The target is the MGS-like domain of the carbamoyl phosphate synthase large chain from Natranaerobius thermophilus.

Target sequence: FSINLNGGVLVTVADRDKEAVRPLVERFQKLGLKIFATSGTAEFLRNQGIDVEQVPKIVDESPNIIDLIREGQINYVINTFTIGKEPARDGFKIRRAAVENGIPCLTSLDTASALLTAMESLDRGESKQVKSLQDYLKELSN

Starting minibinder: ETLLEQVRRILREDPDPAHAKRRIEAALREARRRGVRIASHRLILNREGGLTTLIVFIAVRDPDDSEDPYEYFDQPVTR

Predicted structure:
Amino acid sequence: FSINLNGGVLVTVADRDKEAVRPLVERFQKLGLKIFATSGTAEFLRNQGIDVEQVPKIVDESPNIIDLIREGQINYVINTFTIGKEPARDGFKIRRAAVENGIPCLTSLDTASALLTAMESLDRGESKQVKSLQDYLKELSN
Amino acid sequence: ETLLEQVRRILREDPDPAHAKRRIEAALREARRRGVRIASHRLILNREGGLTTLIVFIAVRDPDDSEDPYEYFDQPVTR
Repeated sequence: FSINLNGGVLVTVADRDKEAVRPLVERFQKLGLKIFATSGTAEFLRNQGIDVEQVPKIVDESPNIIDLIREGQINYVINTFTIGKEPARDGFKIRRAAVENGIPCLTSLDTASALLTAMESLDRGESKQVKSLQDYLKELSN
Repeated sequence: ETLLEQVRRILREDPDPAHAKRRIEAALREARRRGVRIASHRLILNREGGLTTLIVFIAVRDPDDSEDPYEYFDQPVTR
């Protein structure tokens, strides 16, 4: 697995996670990644002075979130679950699209923070990702 | 014990992230042999500043849920 420092991050989180996701979004943007957000999350982030691209709900006109995932414009999805386990219809469709297109779907902000730390280290040239023997052999046979 | 319960236990108990990664890889292989449908997974091992982090992403297909067919797991561990 290689860490991609290009492309976009789709952020759609529960209300209780919006405050915690704010510093993570700032860190993604500092790395040069583009942030896409649904309306509630986008509104919160804009009120914090963070410039994000708002994307329409899945059933709206194109380009929607599914189109962006299929076109390769989104490389990571951050989607936290709402309390009560009643998934919004768009929420589960987003997660399904991410899985089926090989895009990591992070449901924990701790995981997103750890990924950011790895990405920031790679961007500075300080990270040494530990590769399996099979990954290493693939690189040599290139 | 389900695959995800096993993964959680490994992450909680194993003090060496690289060893934990190998154990999780073995658990994934065995779960596939038992017919567990692992839709995707990623295991990222990163070293920085003398610390080692393992980041785990797993999506398992849930045959009983036709609308939301995946159970998701993602967790980091740093040592």

All structures and mutational effects described here are computational predictions, not measurements.

The first variant, R42F/D62L, is more likely to bind than the starting design, by the model. On the binder's first strand, Arg42 lies against target Phe1 and Pro104 and hydrogen bonds to the backbone of Gly102. Phenylalanine gives up that bond but adds target Ile103, and the pose shifts. A ring plausibly suits this nonpolar patch, although the loop mutation at 62, which makes no stable target contact, may also contribute. This variant becomes the current lead.

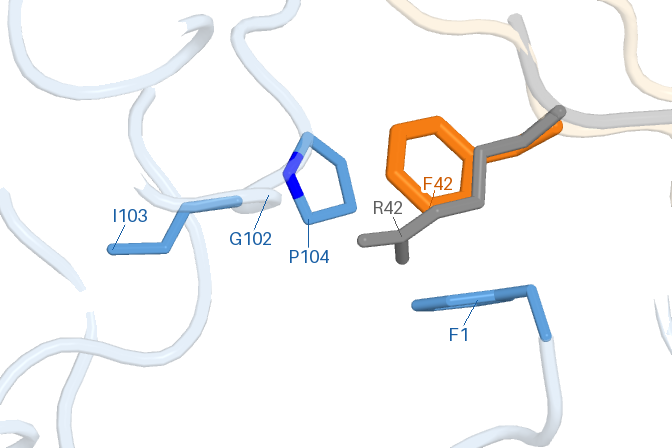
R42F beside target Phe1, Gly102, Ile103 and Pro104, with the old side chain gray, the new one orange and target residues blue. Here and below, any dashes link polar atoms that lie close in one sampled model; the text goes by what most predictions agree on, which may be fewer bonds.

With E48N/D74L, predicted affinity falls sharply. Asp74, on the binder's third strand, hydrogen bonds to target Thr107 and Thr111 and to the backbone of Thr107 and Ser108. Leucine occupies the same site without any of these bonds. On the first strand, Asn48 loses the salt bridge from Glu48 to target Arg124, so either polar loss could be responsible.

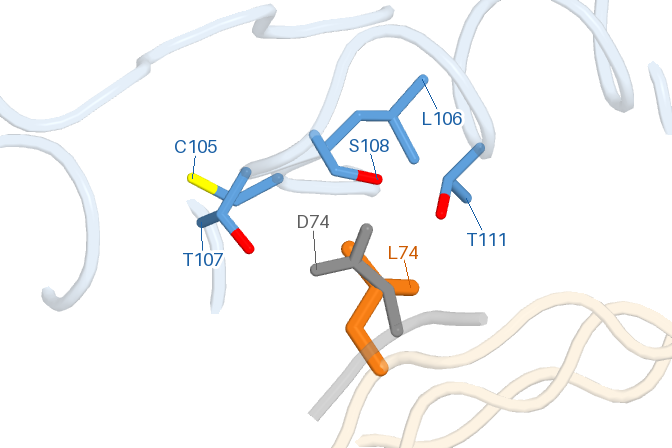
D74L with target Leu106, Thr107, Ser108 and Thr111.

Predicted affinity rises with A39M/F57I. On the binder's second strand, Phe57 contacts target Cys105, whereas the smaller, branched isoleucine rests against Leu106, perhaps a better aliphatic fit. Binder residue 39, on the first strand, only grazes target Val99 as either alanine or methionine. The contacts point toward position 57 without isolating it, and both mutations pass into the current lead.

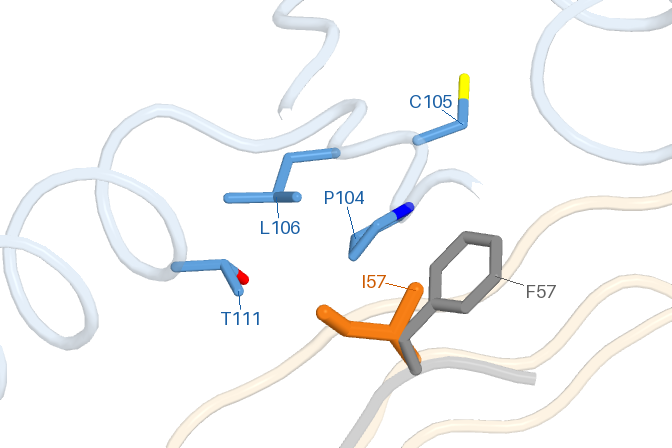
F57I near target Pro104, Cys105, Leu106 and Thr111.

P69G/E71R leaves predicted affinity about the same. Neither binder position, 69 in a loop or 71 on the third strand, holds a stable target contact before or after mutation, which may explain why added flexibility and a reversed charge are tolerated. The mutations are not kept.

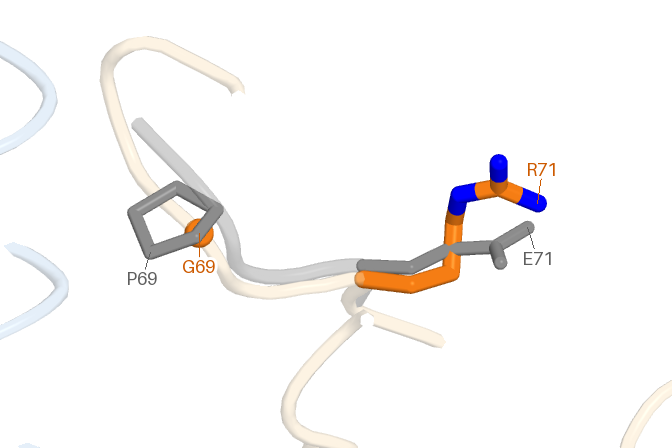
P69G and E71R on the binder, with no target residue near enough to draw.

R47I/D74M is less likely to bind than the current lead, by the model. Methionine lies along target Leu106, Thr107, Ser108 and Thr111 but, like leucine, loses the hydrogen bonds of binder Asp74. On the first strand, Ile47 also lacks the main-chain hydrogen bond that Arg47 makes with target Lys128. Nonpolar contact again appears a poor substitute for polar pairing.

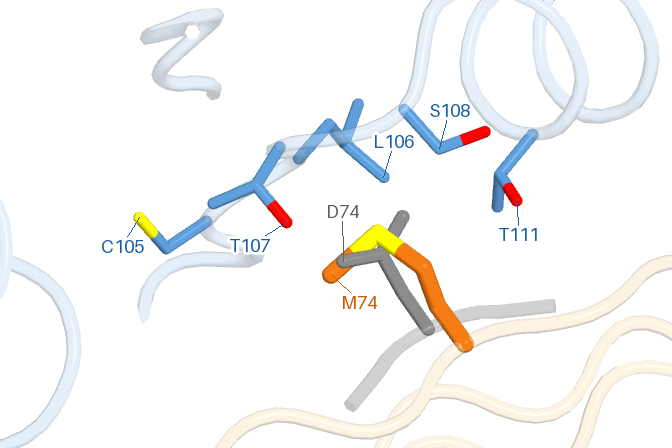
D74M alongside target Leu106, Thr107, Ser108 and Thr111.

For M39W/D68W, predicted affinity falls. Binder Asp68, in the loop before the third strand, touches target Phe92 and forms a salt bridge with Arg95. Tryptophan there spreads over target Phe92, Lys93 and Arg96 but offers this basic helix no opposite charge, and binder Glu67 loses its contact with Phe92. Binder Trp39 reaches target Val99 and Glu100, yet the added surface evidently does not compensate.

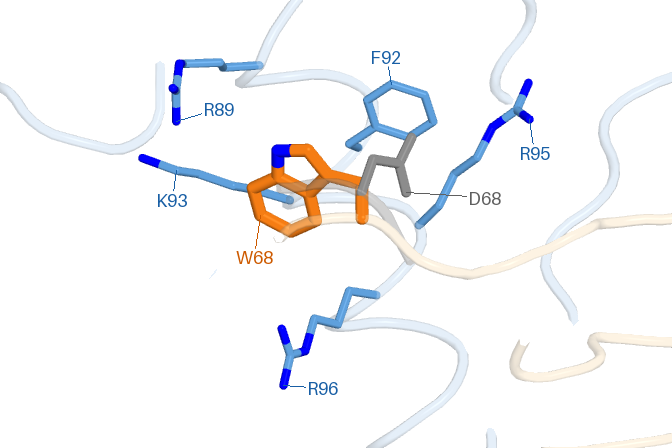
D68W facing target Phe92, Lys93, Arg95 and Arg96.

The R47L/Y70S variant is far less likely to bind, by the model. In the current lead, Arg47 pairs through its backbone with target Lys128, while Tyr70 on the third strand covers target Arg96 and Val99 and hydrogen bonds to Glu100. The variant cannot be placed reliably on the target, so its contacts are unknown. Serine is probably too short to stand in for tyrosine, but the two mutations cannot be separated.

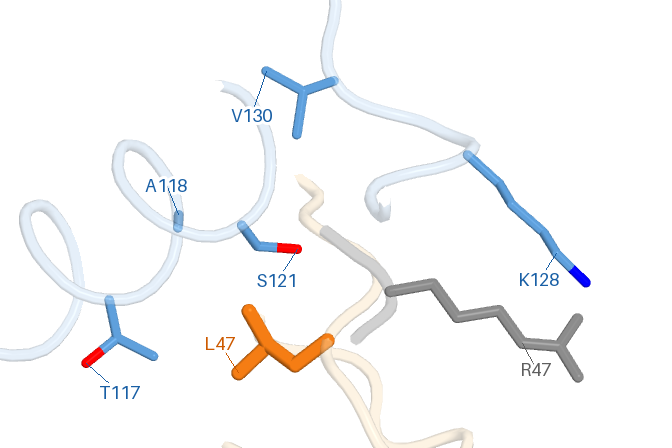
R47L with target Ser121, Lys128 and Val130.

L45E/D74R brings a large fall in predicted affinity. Leu45, on the binder's first strand, makes both nonpolar contact and a backbone hydrogen bond with target Val130, which glutamate merely brushes. Binder Arg74 trades the aspartate's network for a bond to the backbone of target Asp110, and the pose shifts. A long cation seems ill suited to a site that accommodates a compact hydrogen-bond acceptor.

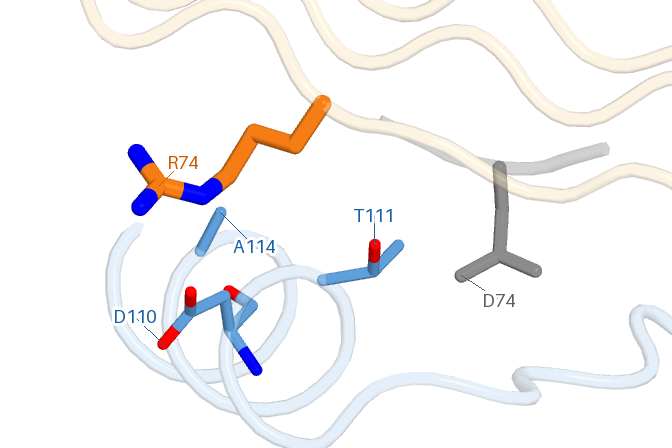
D74R near target Asp110, Thr111 and Ala114, with the old binder superimposed on the new pose.

Predicted affinity is essentially unchanged by E25K/M39W, and the current lead stays. On the binder's second helix, Lys25 removes a close approach of like charges between Glu25 and target Asp135 but finds no lasting partner. Binder Trp39 again meets target Val99 and Glu100. Its tolerance here suggests that D68W was the costly part of M39W/D68W.

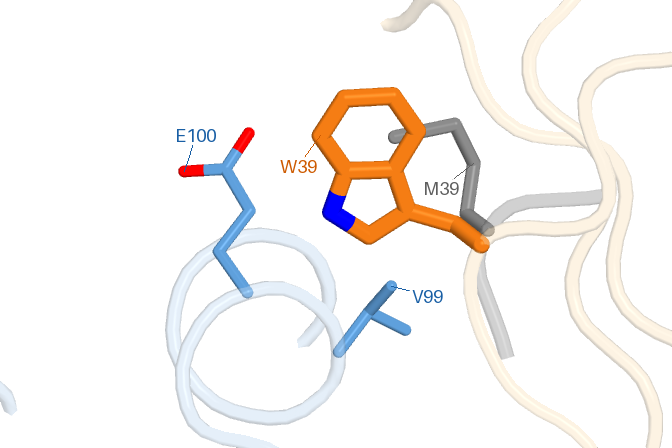
M39W beside target Val99 and Glu100.

F42R/E67D is about as likely to bind as the current lead, by the model, and is not carried forward. Binder Arg42 regains its bond to the backbone of target Gly102 while losing Phe1 and Ile103. In the binder loop, Asp67 exchanges contact with target Phe92 for a salt bridge to Arg89, and the pose shifts. The polar gains may offset the lost nonpolar contact.

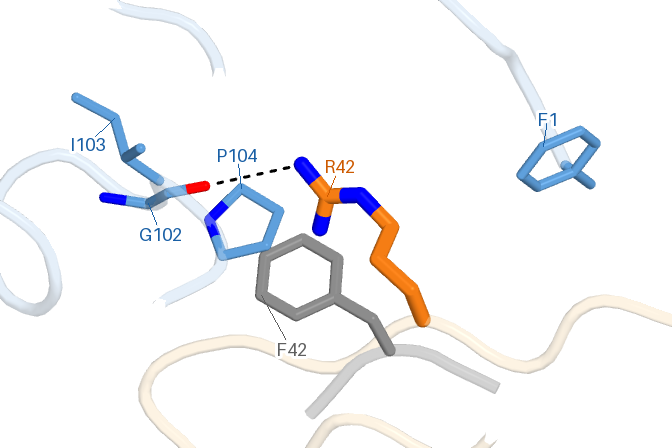
F42R with target Phe1, Gly102, Ile103 and Pro104.

With E67M/D68R, predicted affinity falls. The binder loop loses two acids: Met67 only skims target Phe92, and Arg68 keeps that contact but cannot form the salt bridge to Arg95. The pose shifts, and the backbones of binder Asp74 and Gln75 lose their bonds to target Thr111. The result is consistent with this basic target helix preferring an acidic partner.

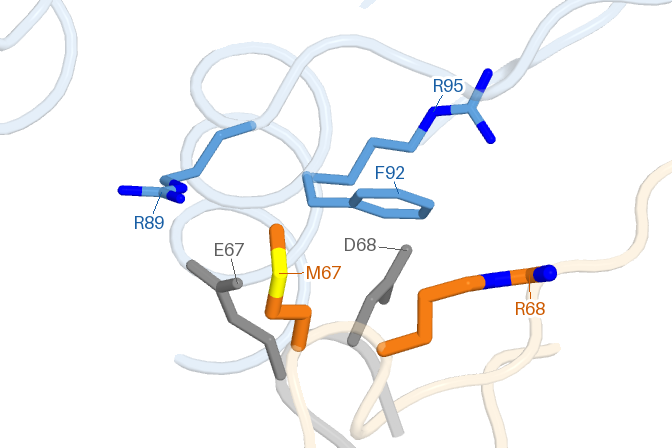
D68R and E67M opposite target Arg89, Phe92 and Arg95.

Predicted affinity falls steeply for Y72E/P76I. Both positions lie on the binder's third strand, where Tyr72 spans target Arg95, Val99 and Thr107. Glutamate gains a salt bridge to Arg95 and contact with Cys105 but leaves Thr107, and binder Asp74 loses its backbone bond to target Thr111. Since Ile76 retains the proline's contacts with target Asp110, Thr111 and Ala114, the missing aromatic ring is the likelier cause.

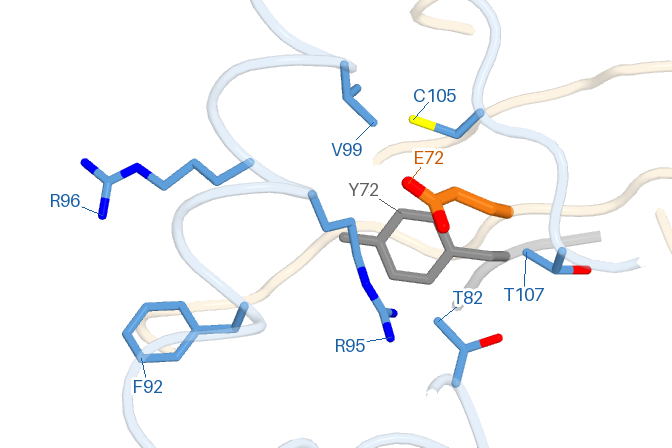
Y72E among target Arg95, Val99, Cys105 and Thr107.

By the model, I57L/Y72D is much less likely to bind. Binder Asp72 also pairs with target Arg95, but it reaches neither Val99 nor Thr107, and the pose shifts. Binder Leu57 keeps target Leu106 and adds Pro104, an apparently milder change. Together with the preceding variant, this suggests that a salt bridge cannot replace the broad surface of Tyr72.

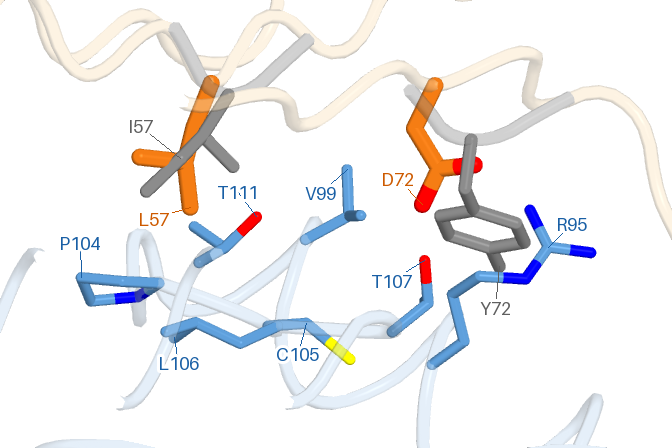
Y72D and I57L with target Arg95, Val99, Pro104, Leu106 and Thr107.

M39A/F42H has no appreciable effect on predicted affinity and is not retained. Binder His42 keeps a ring against target Phe1 and Pro104 while dropping Ile103, so that contact appears dispensable. Binder Ala39, like the methionine it replaces, scarcely reaches target Val99.

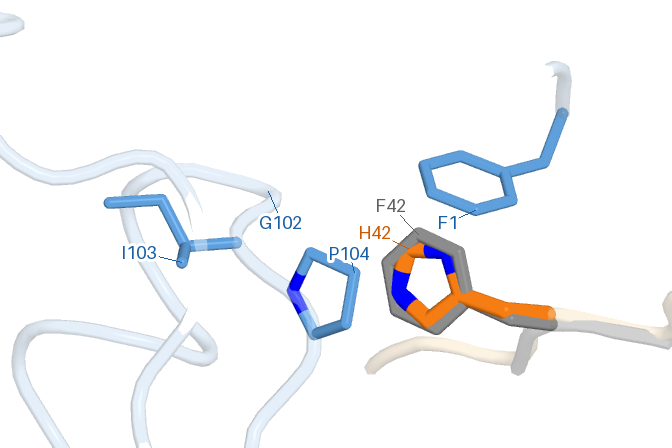
F42H near target Phe1, Gly102, Ile103 and Pro104.

In I57V/Y70L, predicted affinity falls. Binder Val57 preserves the contact with target Leu106. Binder Leu70 keeps only target Val99, losing the tyrosine's contact with Arg96 and its hydrogen bond to Glu100. Hydrophobicity alone seems insufficient at position 70, although the smaller side chain at 57 may share the cost.

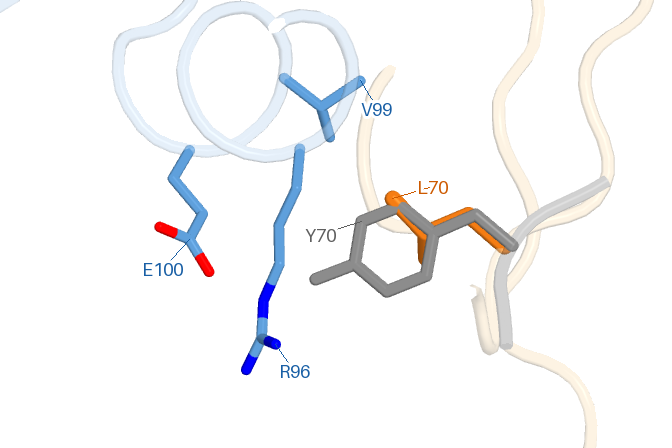
Y70L facing target Arg96, Val99 and Glu100.

D68G/Y72E is far less likely to bind, by the model. Binder Gly68 loses the salt bridge to target Arg95 and most of the contact with Phe92. Binder Glu72 takes over the pairing with Arg95 but keeps none of the tyrosine's packing, and the backbone bonds from binder Asp74 and Gln75 to target Thr111 disappear. Moving the acid from the loop to position 72 thus seems to loosen the third strand.

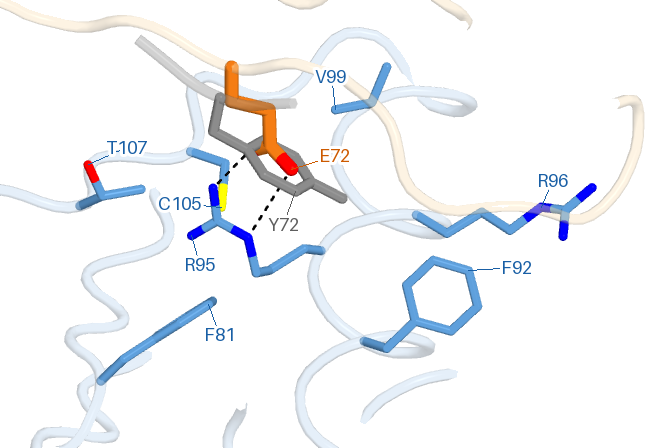
Y72E with target Phe92, Arg95, Val99 and Thr107.

Predicted affinity falls with T53V/E67M. Binder residue 53, on the second strand, has only marginal contact with target Ala114 in either form, and binder Met67 touches target Phe92 as glutamate does. These contacts do not explain the result, although both variants containing E67M remove a negative charge near the basic target helix.

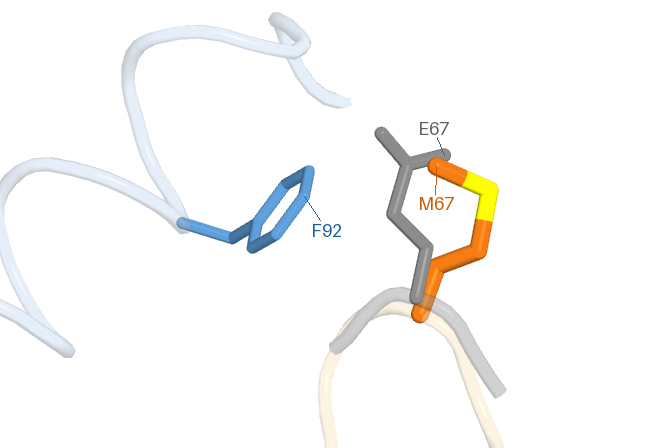
E67M beside target Phe92.

For I57H/D74Q, predicted affinity falls a long way. Binder Gln74 still hydrogen bonds to target Thr107 and the nearby backbone, but it lacks the aspartate's charge and its bonds to Thr111. The more polar His57 contacts target Pro104 instead of Leu106, and binder Ile55 and Ala59 lose target Leu115 and Val99, respectively. Both the altered polar network and the disturbed second strand may contribute.

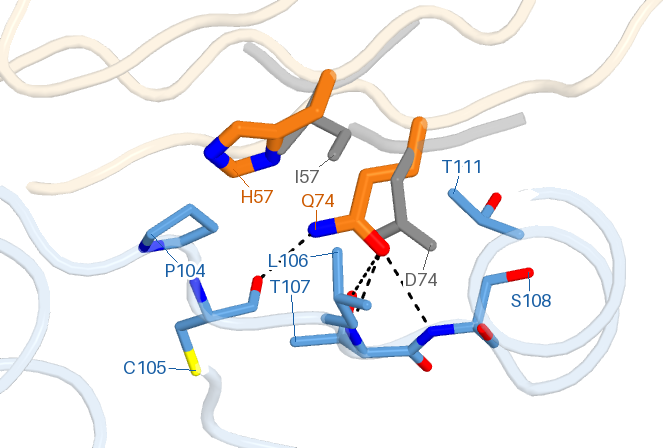
D74Q and I57H with target Pro104, Leu106, Thr107, Ser108 and Thr111.

M39A/F42Y is more likely to bind, by the model, and becomes the current lead. Binder Tyr42 gives up target Ile103 but combines ring contact with Phe1 and Pro104 and a hydrogen bond to the Gly102 backbone. Elsewhere, binder Pro69 and Tyr70 gain packing against target Arg96 and Glu100, respectively, while Ala39 remains at the fringe of target Val99. Because the neutral M39A/F42H variant differs only at position 42, the advantage over it can be assigned to tyrosine, probably through its pairing of a ring with a hydroxyl.

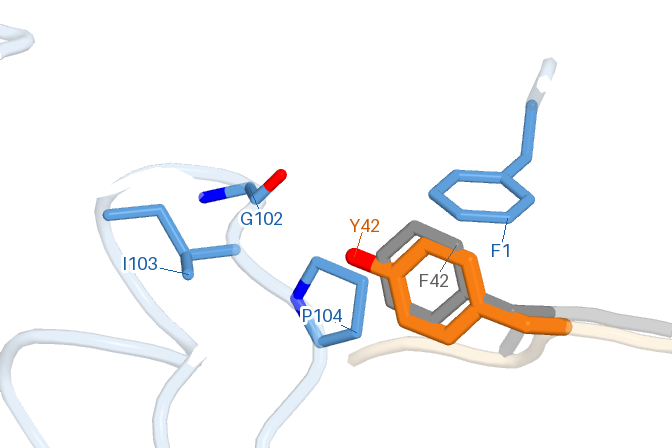
F42Y beside target Phe1, Gly102, Ile103 and Pro104.

This variant is the best overall. It differs from the starting design by R42Y/F57I/D62L, its predicted affinity is far higher, and its interface is modelled with confidence.

Final minibinder: ETLLEQVRRILREDPDPAHAKRRIEAALREARRRGVRIASHYLILNREGGLTTLIVIIAVRLPDDSEDPYEYFDQPVTR

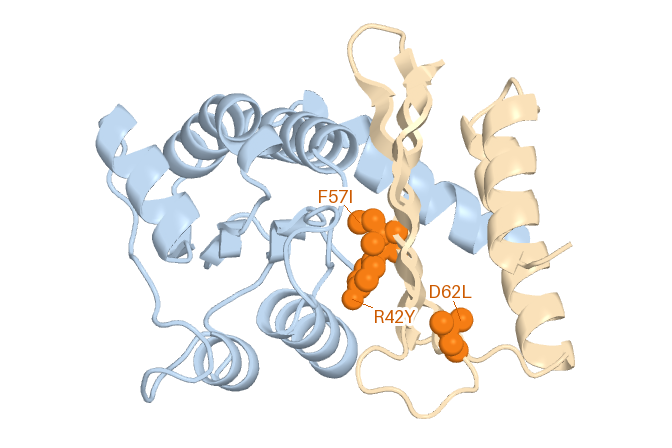
The whole final complex, with the target pale blue, the binder pale orange and side chains that differ from the start shown as orange spheres.

The predictions favor a binder whose third strand carries Asp74, Tyr72 and Tyr70. The short acid at 74 hydrogen bonds to target Thr107, Ser108 and Thr111, while the tyrosines cover the target helix at Arg95, Arg96 and Val99, with Tyr70 also bonding to Glu100. On the first strand, tyrosine is preferred at 42, where it meets target Phe1, Gly102 and Pro104. The favored designs also place an aliphatic isoleucine at 57 against target Leu106 and keep acids at loop positions 67 and 68, near target Phe92 and Arg95. Binder positions 25, 39, 69 and 71 appear tolerant of the substitutions tried.

Since the mutations were made in pairs, most single-residue preferences remain inferences. With that limit, the predictions argue against replacing Asp74 with a nonpolar, longer or basic residue, exchanging Tyr72 for an acid even when a salt bridge results, shrinking Tyr70, or stripping the loop of its negative charge.